Designing a minibinder against ribosome maturation factor RimP

The starting design is a 70-residue minibinder with three strands and a helix, set against the ribosome maturation factor RimP. Every structure and effect described here is computed by a predictive model, not measured.

Target: MSNAEAQASSDHTAPGKADTAPAHNPEADRLRALLEPSVLANRLYLEDVVINVAGSHRVVHVVVDLPQEETGGVSLDVIADISKVLSDALDNDPGADTRPYDLEVSSPGVGRPLTEPRHWHRAKGRIATVKVIQGENVTGRIQSVDDGGVTLVPEIAVKKGMKPKQGDPVKLPFDRIRTGKVEIEFSHLSEDGLEPEHNGPSEEA

Starting binder: MEIVARRSEFEVDGERYVEYEFEVKVDGRIYLRVSSNQPINEDEVDFDDVRDSLIEYYESKGRLPKPPRR

Computed backbone of the complex, before any changes:
Amino acid sequence: MSNAEAQASSDHTAPGKADTAPAHNPEADRLRALLEPSVLANRLYLEDVVINVAGSHRVVHVVVDLPQEETGGVSLDVIADISKVLSDALDNDPGADTRPYDLEVSSPGVGRPLTEPRHWHRAKGRIATVKVIQGENVTGRIQSVDDGGVTLVPEIAVKKGMKPKQGDPVKLPFDRIRTGKVEIEFSHLSEDGLEPEHNGPSEEA
Amino acid sequence: MEIVARRSEFEVDGERYVEYEFEVKVDGRIYLRVSSNQPINEDEVDFDDVRDSLIEYYESKGRLPKPPRR
Repeated sequence: MSNAEAQASSDHTAPGKADTAPAHNPEADRLRALLEPSVLANRLYLEDVVINVAGSHRVVHVVVDLPQEETGGVSLDVIADISKVLSDALDNDPGADTRPYDLEVSSPGVGRPLTEPRHWHRAKGRIATVKVIQGENVTGRIQSVDDGGVTLVPEIAVKKGMKPKQGDPVKLPFDRIRTGKVEIEFSHLSEDGLEPEHNGPSEEA
Repeated sequence: MEIVARRSEFEVDGERYVEYEFEVKVDGRIYLRVSSNQPINEDEVDFDDVRDSLIEYYESKGRLPKPPRR
């Protein structure tokens, strides 16, 4: 029995391992089957269902995404609308646990690991860092995605306020990609970079 | 009832993106959390409209503890 899951490289182990490890929860699998038809009927994709138990209460977390052929994010209006549909489906669940539950509904976060072709399609236009199997990591803007892989265009910073300089495109087949991660660029984060000792809750309203 | 709304902006190649998160708490318990991200160049979502819609729906369904005088 080994605990290699969190050994040396915590950055790539935690996202991928945490996303898949509780996949054998029978209640989460049942809820996925219950909710998926409603999600599909609303032209969305059911990315994940996770159930966490907090004392006498449970939290049902549903992650929805756009179909892979679309770009952009799931708008908050769409999340709010689907949350009503999901709430109704849970209320009518004939197998329902009688314990109270909280509902969480989200789009995938910007930090979602890119581990399936669908994730790469949805991330077109974003800057990503790719962990390449038996190769150097590649960071660049996702220019295109097809059945065979991903094309990234590296961006080279030149001057603040100026457009980044583009490098040569890099084509990576999916079988050469271990995982990817969308890089986050916040205008507020740039200001926090000038004040590194001050990590207040400036991102909350 | 307490509603926490977070909005974060980031920019990629001259295009602006936004991430939204709403957290509805009653008596210290989270009853609803919704989040999304999208390009800013689309019409922005009105925070007040989303908040009111979520609260109204969940209050009408009885999923939130109803305030005594709301």

The binder's third strand pairs its backbone with target L103, V105 and S107. Binder Y20, V34, V45 and V50 gather around target L76, while the binder helix offers polar side chains to target K84, D88 and D91. Each mutant is compared with the parent sequence, meaning the best design so far, and only improvements are carried forward.

P67Y replaces a loop proline that makes no lasting contact. Our model suggests that it enhances recognition of the target, and it enters the parent sequence. The tyrosine rests against target Y101, so added aromatic packing is a plausible cause, although the pose also shifts.

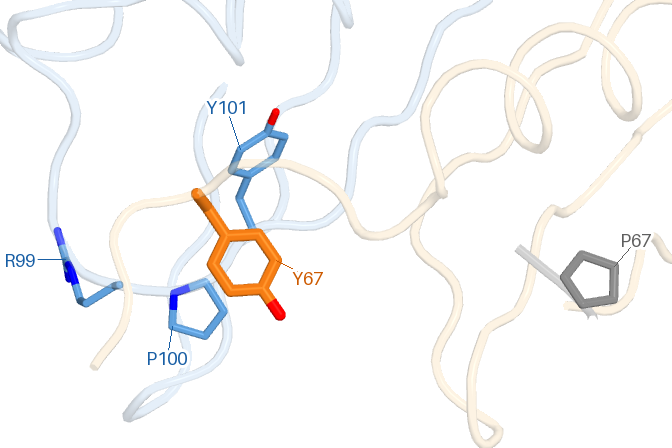
P67Y near target R99, P100 and Y101, with the old side chain gray, the new one orange and the target blue. Throughout, dashed lines are the polar contacts of just the one model drawn; only those that persist from model to model count as bonds in the text.

E42V+K66L changes two loop residues: binder E42 has no steady partner, and K66 lies against target D91. With these mutations, predicted binding appears unaffected. V42 stays free and L66 only grazes target D91, P100 and Y101, so the added hydrophobic surface probably finds little to bury.

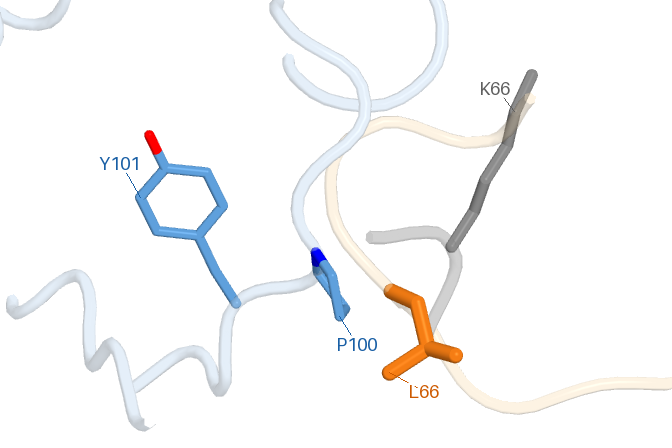
K66L near target P100 and Y101.

F10W+L32A enlarges a first-strand ring that brushes target V110 and shortens a third-strand leucine lying on target S83 and L103. Against the parent sequence, it likely loses on predicted binding. The model cannot place this mutant reliably. Lost leucine packing is a reasonable guess, but the tryptophan could also be responsible.

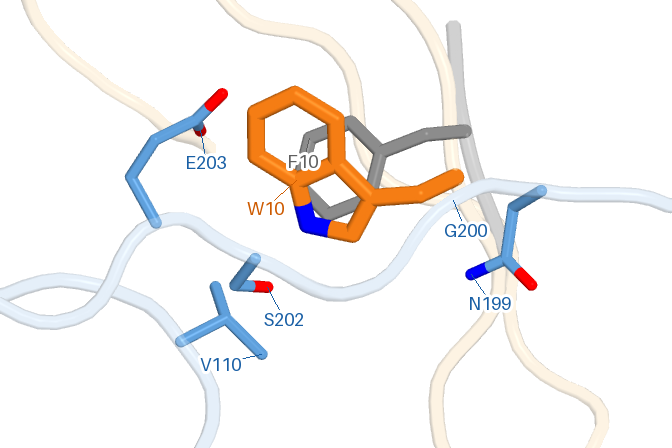
F10W laid onto the parent's pose, near target V110, N199, G200, S202 and E203.

F10M swaps that same ring, at the edge of target V110, for a flexible chain. Its computed binding is judged equivalent to the parent's. Methionine finds no steady partner, suggesting that the ring's light contact contributes little in this pose.

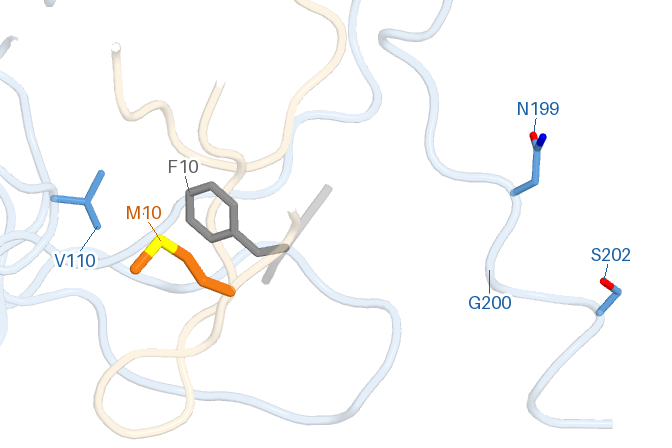
F10M near target V110, N199, G200 and S202.

F10Y+Y67V adds a hydroxyl to the ring beside target V110 and removes the ring on target Y101. Our model suggests that the pair does not affect recognition. Neither new residue holds a contact, but binder N37 and Q38 gain hydrogen bonds to target S107 and L76, respectively. These may offset the lost aromatic packing.

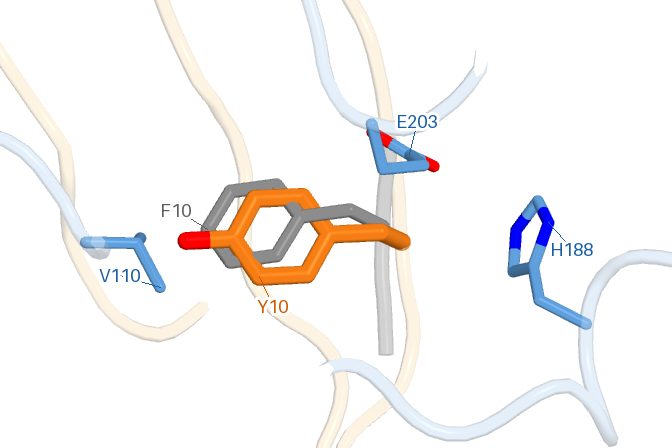
F10Y near target V110, H188 and E203.

S53D+R69T alters a helix serine hydrogen-bonded to target K84 and a loop arginine that skims target T98 and P100. In their presence, modelled binding appears unchanged. T69 has no lasting contact. D53 forms a salt bridge with target K84 but also approaches target D81, so attraction and repulsion may cancel.

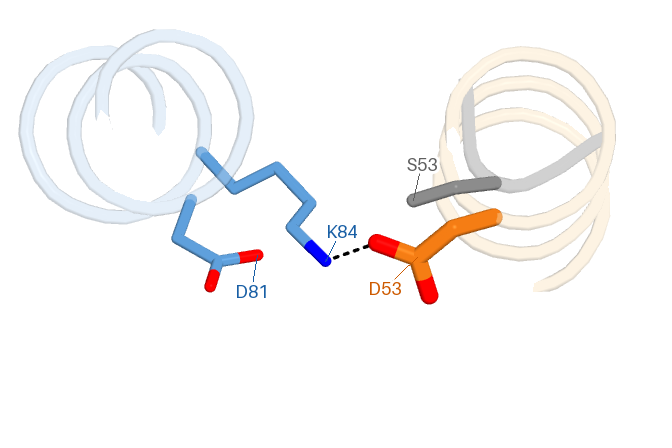
S53D with target D81 and K84.

E15Y+P68R replaces a second-strand glutamate resting on target I184 and an unengaged loop proline. Against the parent sequence, it likely ties on predicted binding. Y15 keeps the same partner, and R68 merely brushes target Y101, D102 and L103. The larger side chains seem to add little useful contact.

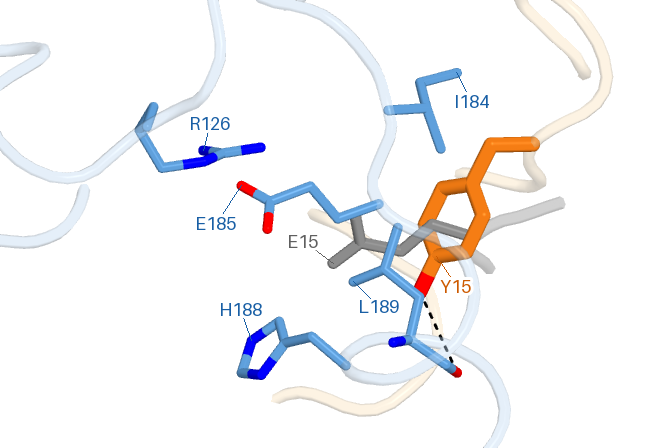
E15Y near target R126, I184, E185, H188 and L189.

Y20R+V34I changes a second-strand tyrosine on target L76 and a third-strand valine on target I79. Its computed binding is judged far better, and both mutations join the parent sequence. I34 reaches target L76, I79 and A80, while R20 still lies against target L76. Binder N37 gains hydrogen bonds to target S107 and P108, and binder E42 to the backbone of target G73. Isoleucine's extra carbon plausibly fills the hydrophobic patch more fully, but neither mutation is tested alone.

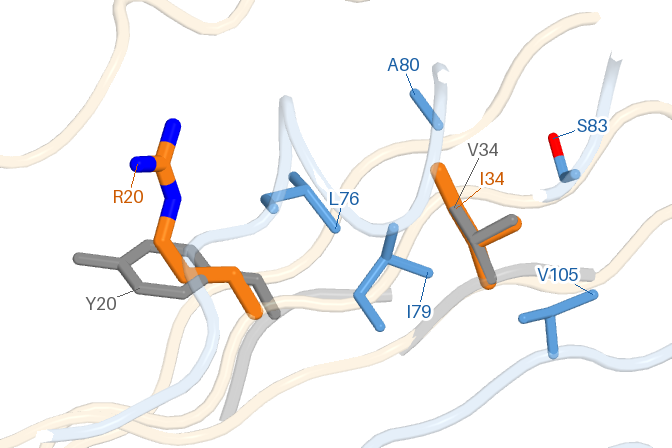
V34I and Y20R with target L76, I79, A80, S83 and V105.

E9V+Q38D replaces an unengaged first-strand glutamate and a third-strand glutamine that grazes target G73, V74 and S75. Our model suggests that the pair greatly hinders recognition. V9 finds no partner. D38 meets target G73 and hydrogen-bonds to the backbone of target V74, yet binder V12, R20 and E42 lose their contacts with target V110, L76 and G73. The local gain may come at the expense of the overall fit.

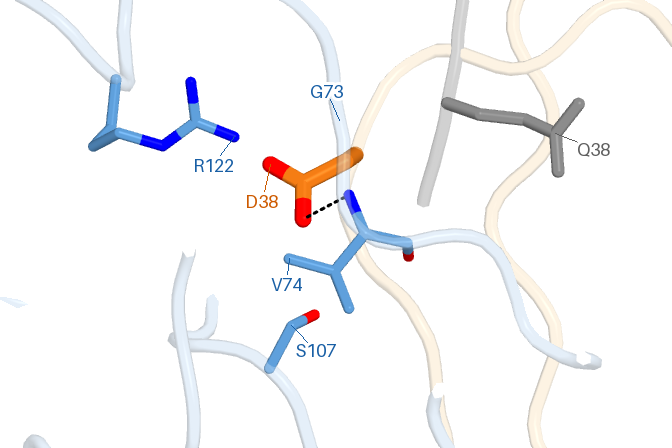
Q38D near target G73, V74, S107 and R122.

S35E changes a third-strand serine whose backbone pairs with target V105 and S107. In its presence, predicted binding appears sharply diminished. The pairing survives, but the new carboxylate sits near target E104, and binder V12, N37 and E42 each lose a contact. Charge repulsion is the likely cause, perhaps with added bulk: side chains can matter even where the backbone makes the bonds.

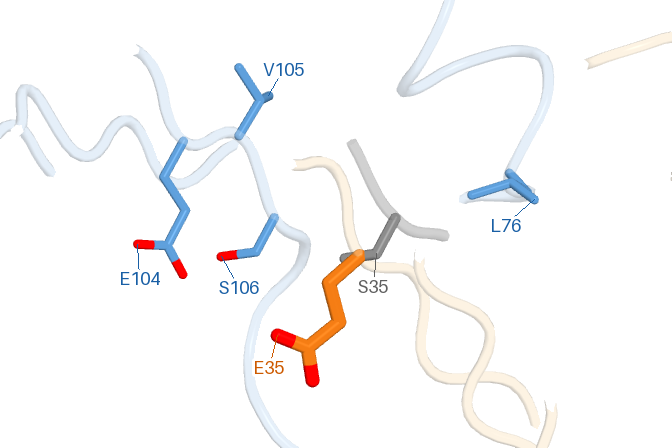
S35E near target L76, E104, V105 and S106.

R7K+N37K changes an unengaged first-strand arginine and the third-strand asparagine that bonds to target S107 and P108 and touches V110. Against the parent sequence, it likely loses on modelled binding. K7 remains free. K37 keeps two of those partners but not the bond to target P108, and binder V45 and V50 lose packing on the target helix. Asparagine's short amide may suit this target loop better, though R7K could contribute.

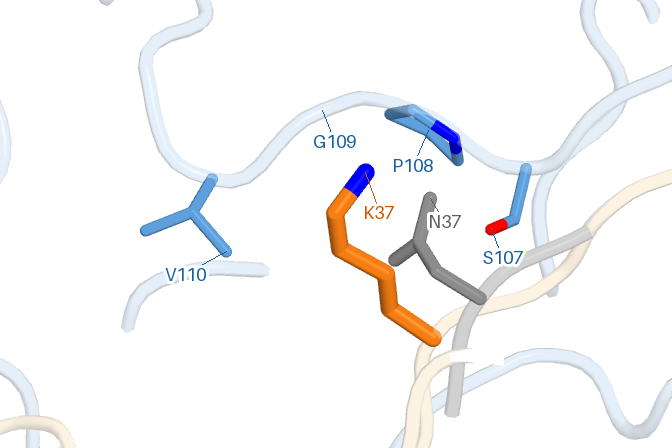
N37K with target S107, P108, G109 and V110.

I3V+F10Y alters two first-strand residues: I3 has no steady partner, and F10 now rests on target V110. Its computed binding is judged far worse. V3 stays free, while Y10 keeps its packing and hydrogen-bonds to target R126. As the pose moves, binder V12, L32 and E42 lose contacts with target V110, L103 and G73, which may outweigh the new interactions. The blame cannot be assigned to either mutation alone.

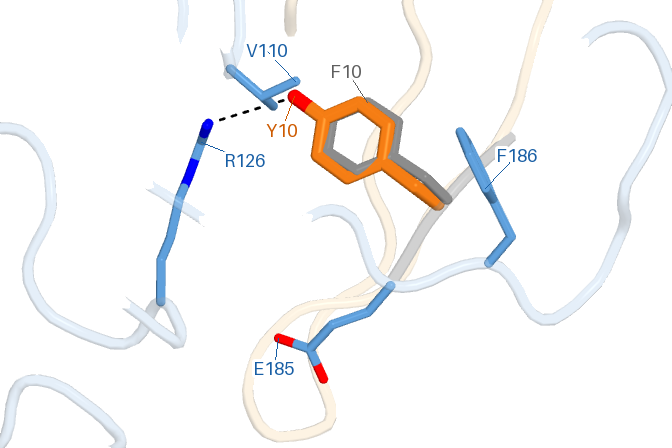
F10Y near target V110, R126, E185 and F186.

L32F+K61M changes the leucine on target L103 and a helix lysine that forms salt bridges with target D88 and D91. Our model suggests that the pair strongly hinders recognition. F32 retains its partner, but neutral M61 scarcely reaches the two aspartates. Losing both salt bridges is a likely explanation, although the bulkier ring may share responsibility.

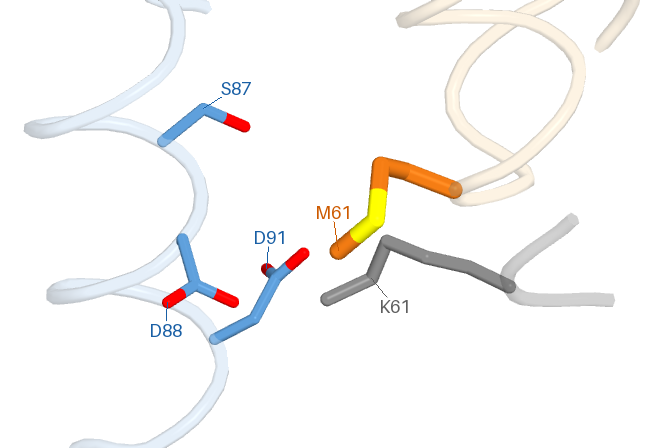
K61M with target S87, D88 and D91.

N37Y replaces the asparagine contacting target S107, P108 and V110. With this mutation, predicted binding appears diminished. Tyrosine keeps the backbone bond to target S107 and covers target G109 and V110, but lacks the bond to P108. Lysine lacks it too, which suggests that a short hydrogen-bonding side chain serves this pose better than a larger one.

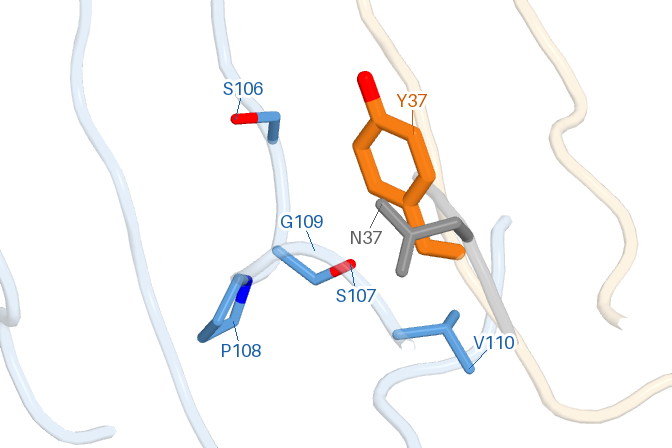
N37Y with target S106, S107, P108, G109 and V110.

S8R+F10Y replaces an unengaged first-strand serine and the phenylalanine on target V110. Against the parent sequence, it likely wins on predicted binding, and both mutations are kept. R8 lies along target F186, G193 and L194, while Y10 meets target V110, I184 and F186. Binder E11 pairs its backbone with target E185, and binder D13 forms a salt bridge with target R141. This broader contact seems to outweigh hydrogen bonds lost by binder S36, N37 and E42. F10Y brings no gain in its other pairings, which points to R8 or the combination.

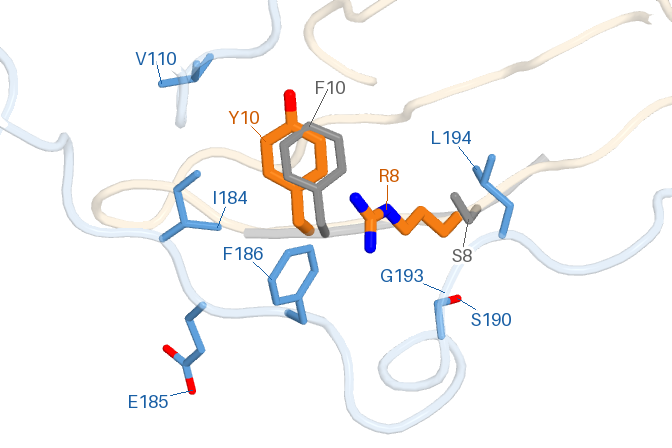
F10Y and S8R with target V110, I184, E185, F186, S190, G193 and L194.

E2M+Y57D changes a first-strand glutamate that skims target P201 and S202, and a helix tyrosine that spans target K84, S87 and D88, hydrogen-bonding to the latter two. Its computed binding is judged far worse. M2 holds no contact, D57 retains only target K84, and binder R6, V12 and Y17 lose packing. Aspartate probably lacks the reach to replace the ring and its hydroxyl, although its effect is not separated from E2M.

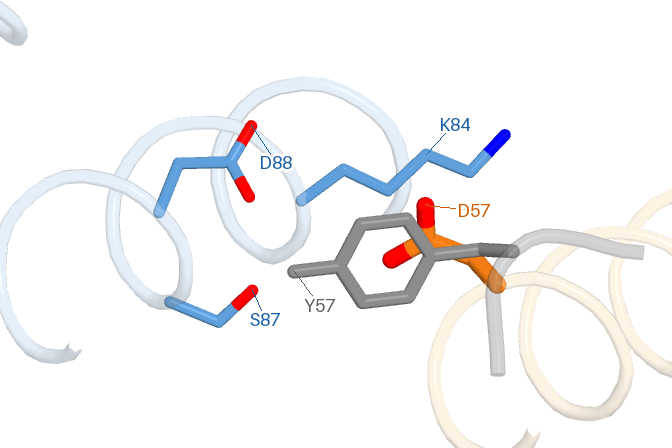
Y57D with target K84, S87 and D88.

The best design carries S8R+F10Y+Y20R+V34I+P67Y. It is predicted to bind far better than the start, with a confidently modelled interface.

Final binder: MEIVARRREYEVDGERYVEREFEVKVDGRIYLRISSNQPINEDEVDFDDVRDSLIEYYESKGRLPKYPRR

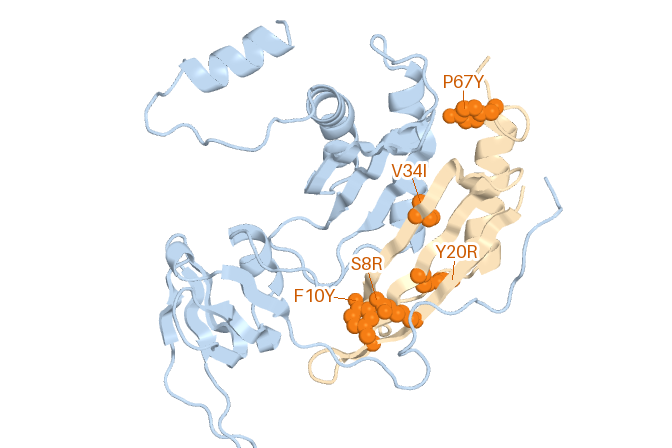
The final complex, with the target pale blue, the binder pale orange and the mutated side chains as orange spheres.

The predictions favor a binder whose third strand pairs with target L103 to S107, with leucine at binder position 32, a small neutral residue at 35 and asparagine at 37. They favor I34 together with R20 at the hydrophobic patch around target L76, R8 together with Y10 around target F186, and tyrosine at 67 beside target P100 and Y101. On the binder helix, they favor keeping Y57 and a positive charge at 61, facing target D88 and D91. They argue against an acid next to target E104, bulky replacements for binder N37, and trading several established contacts for one new hydrogen bond.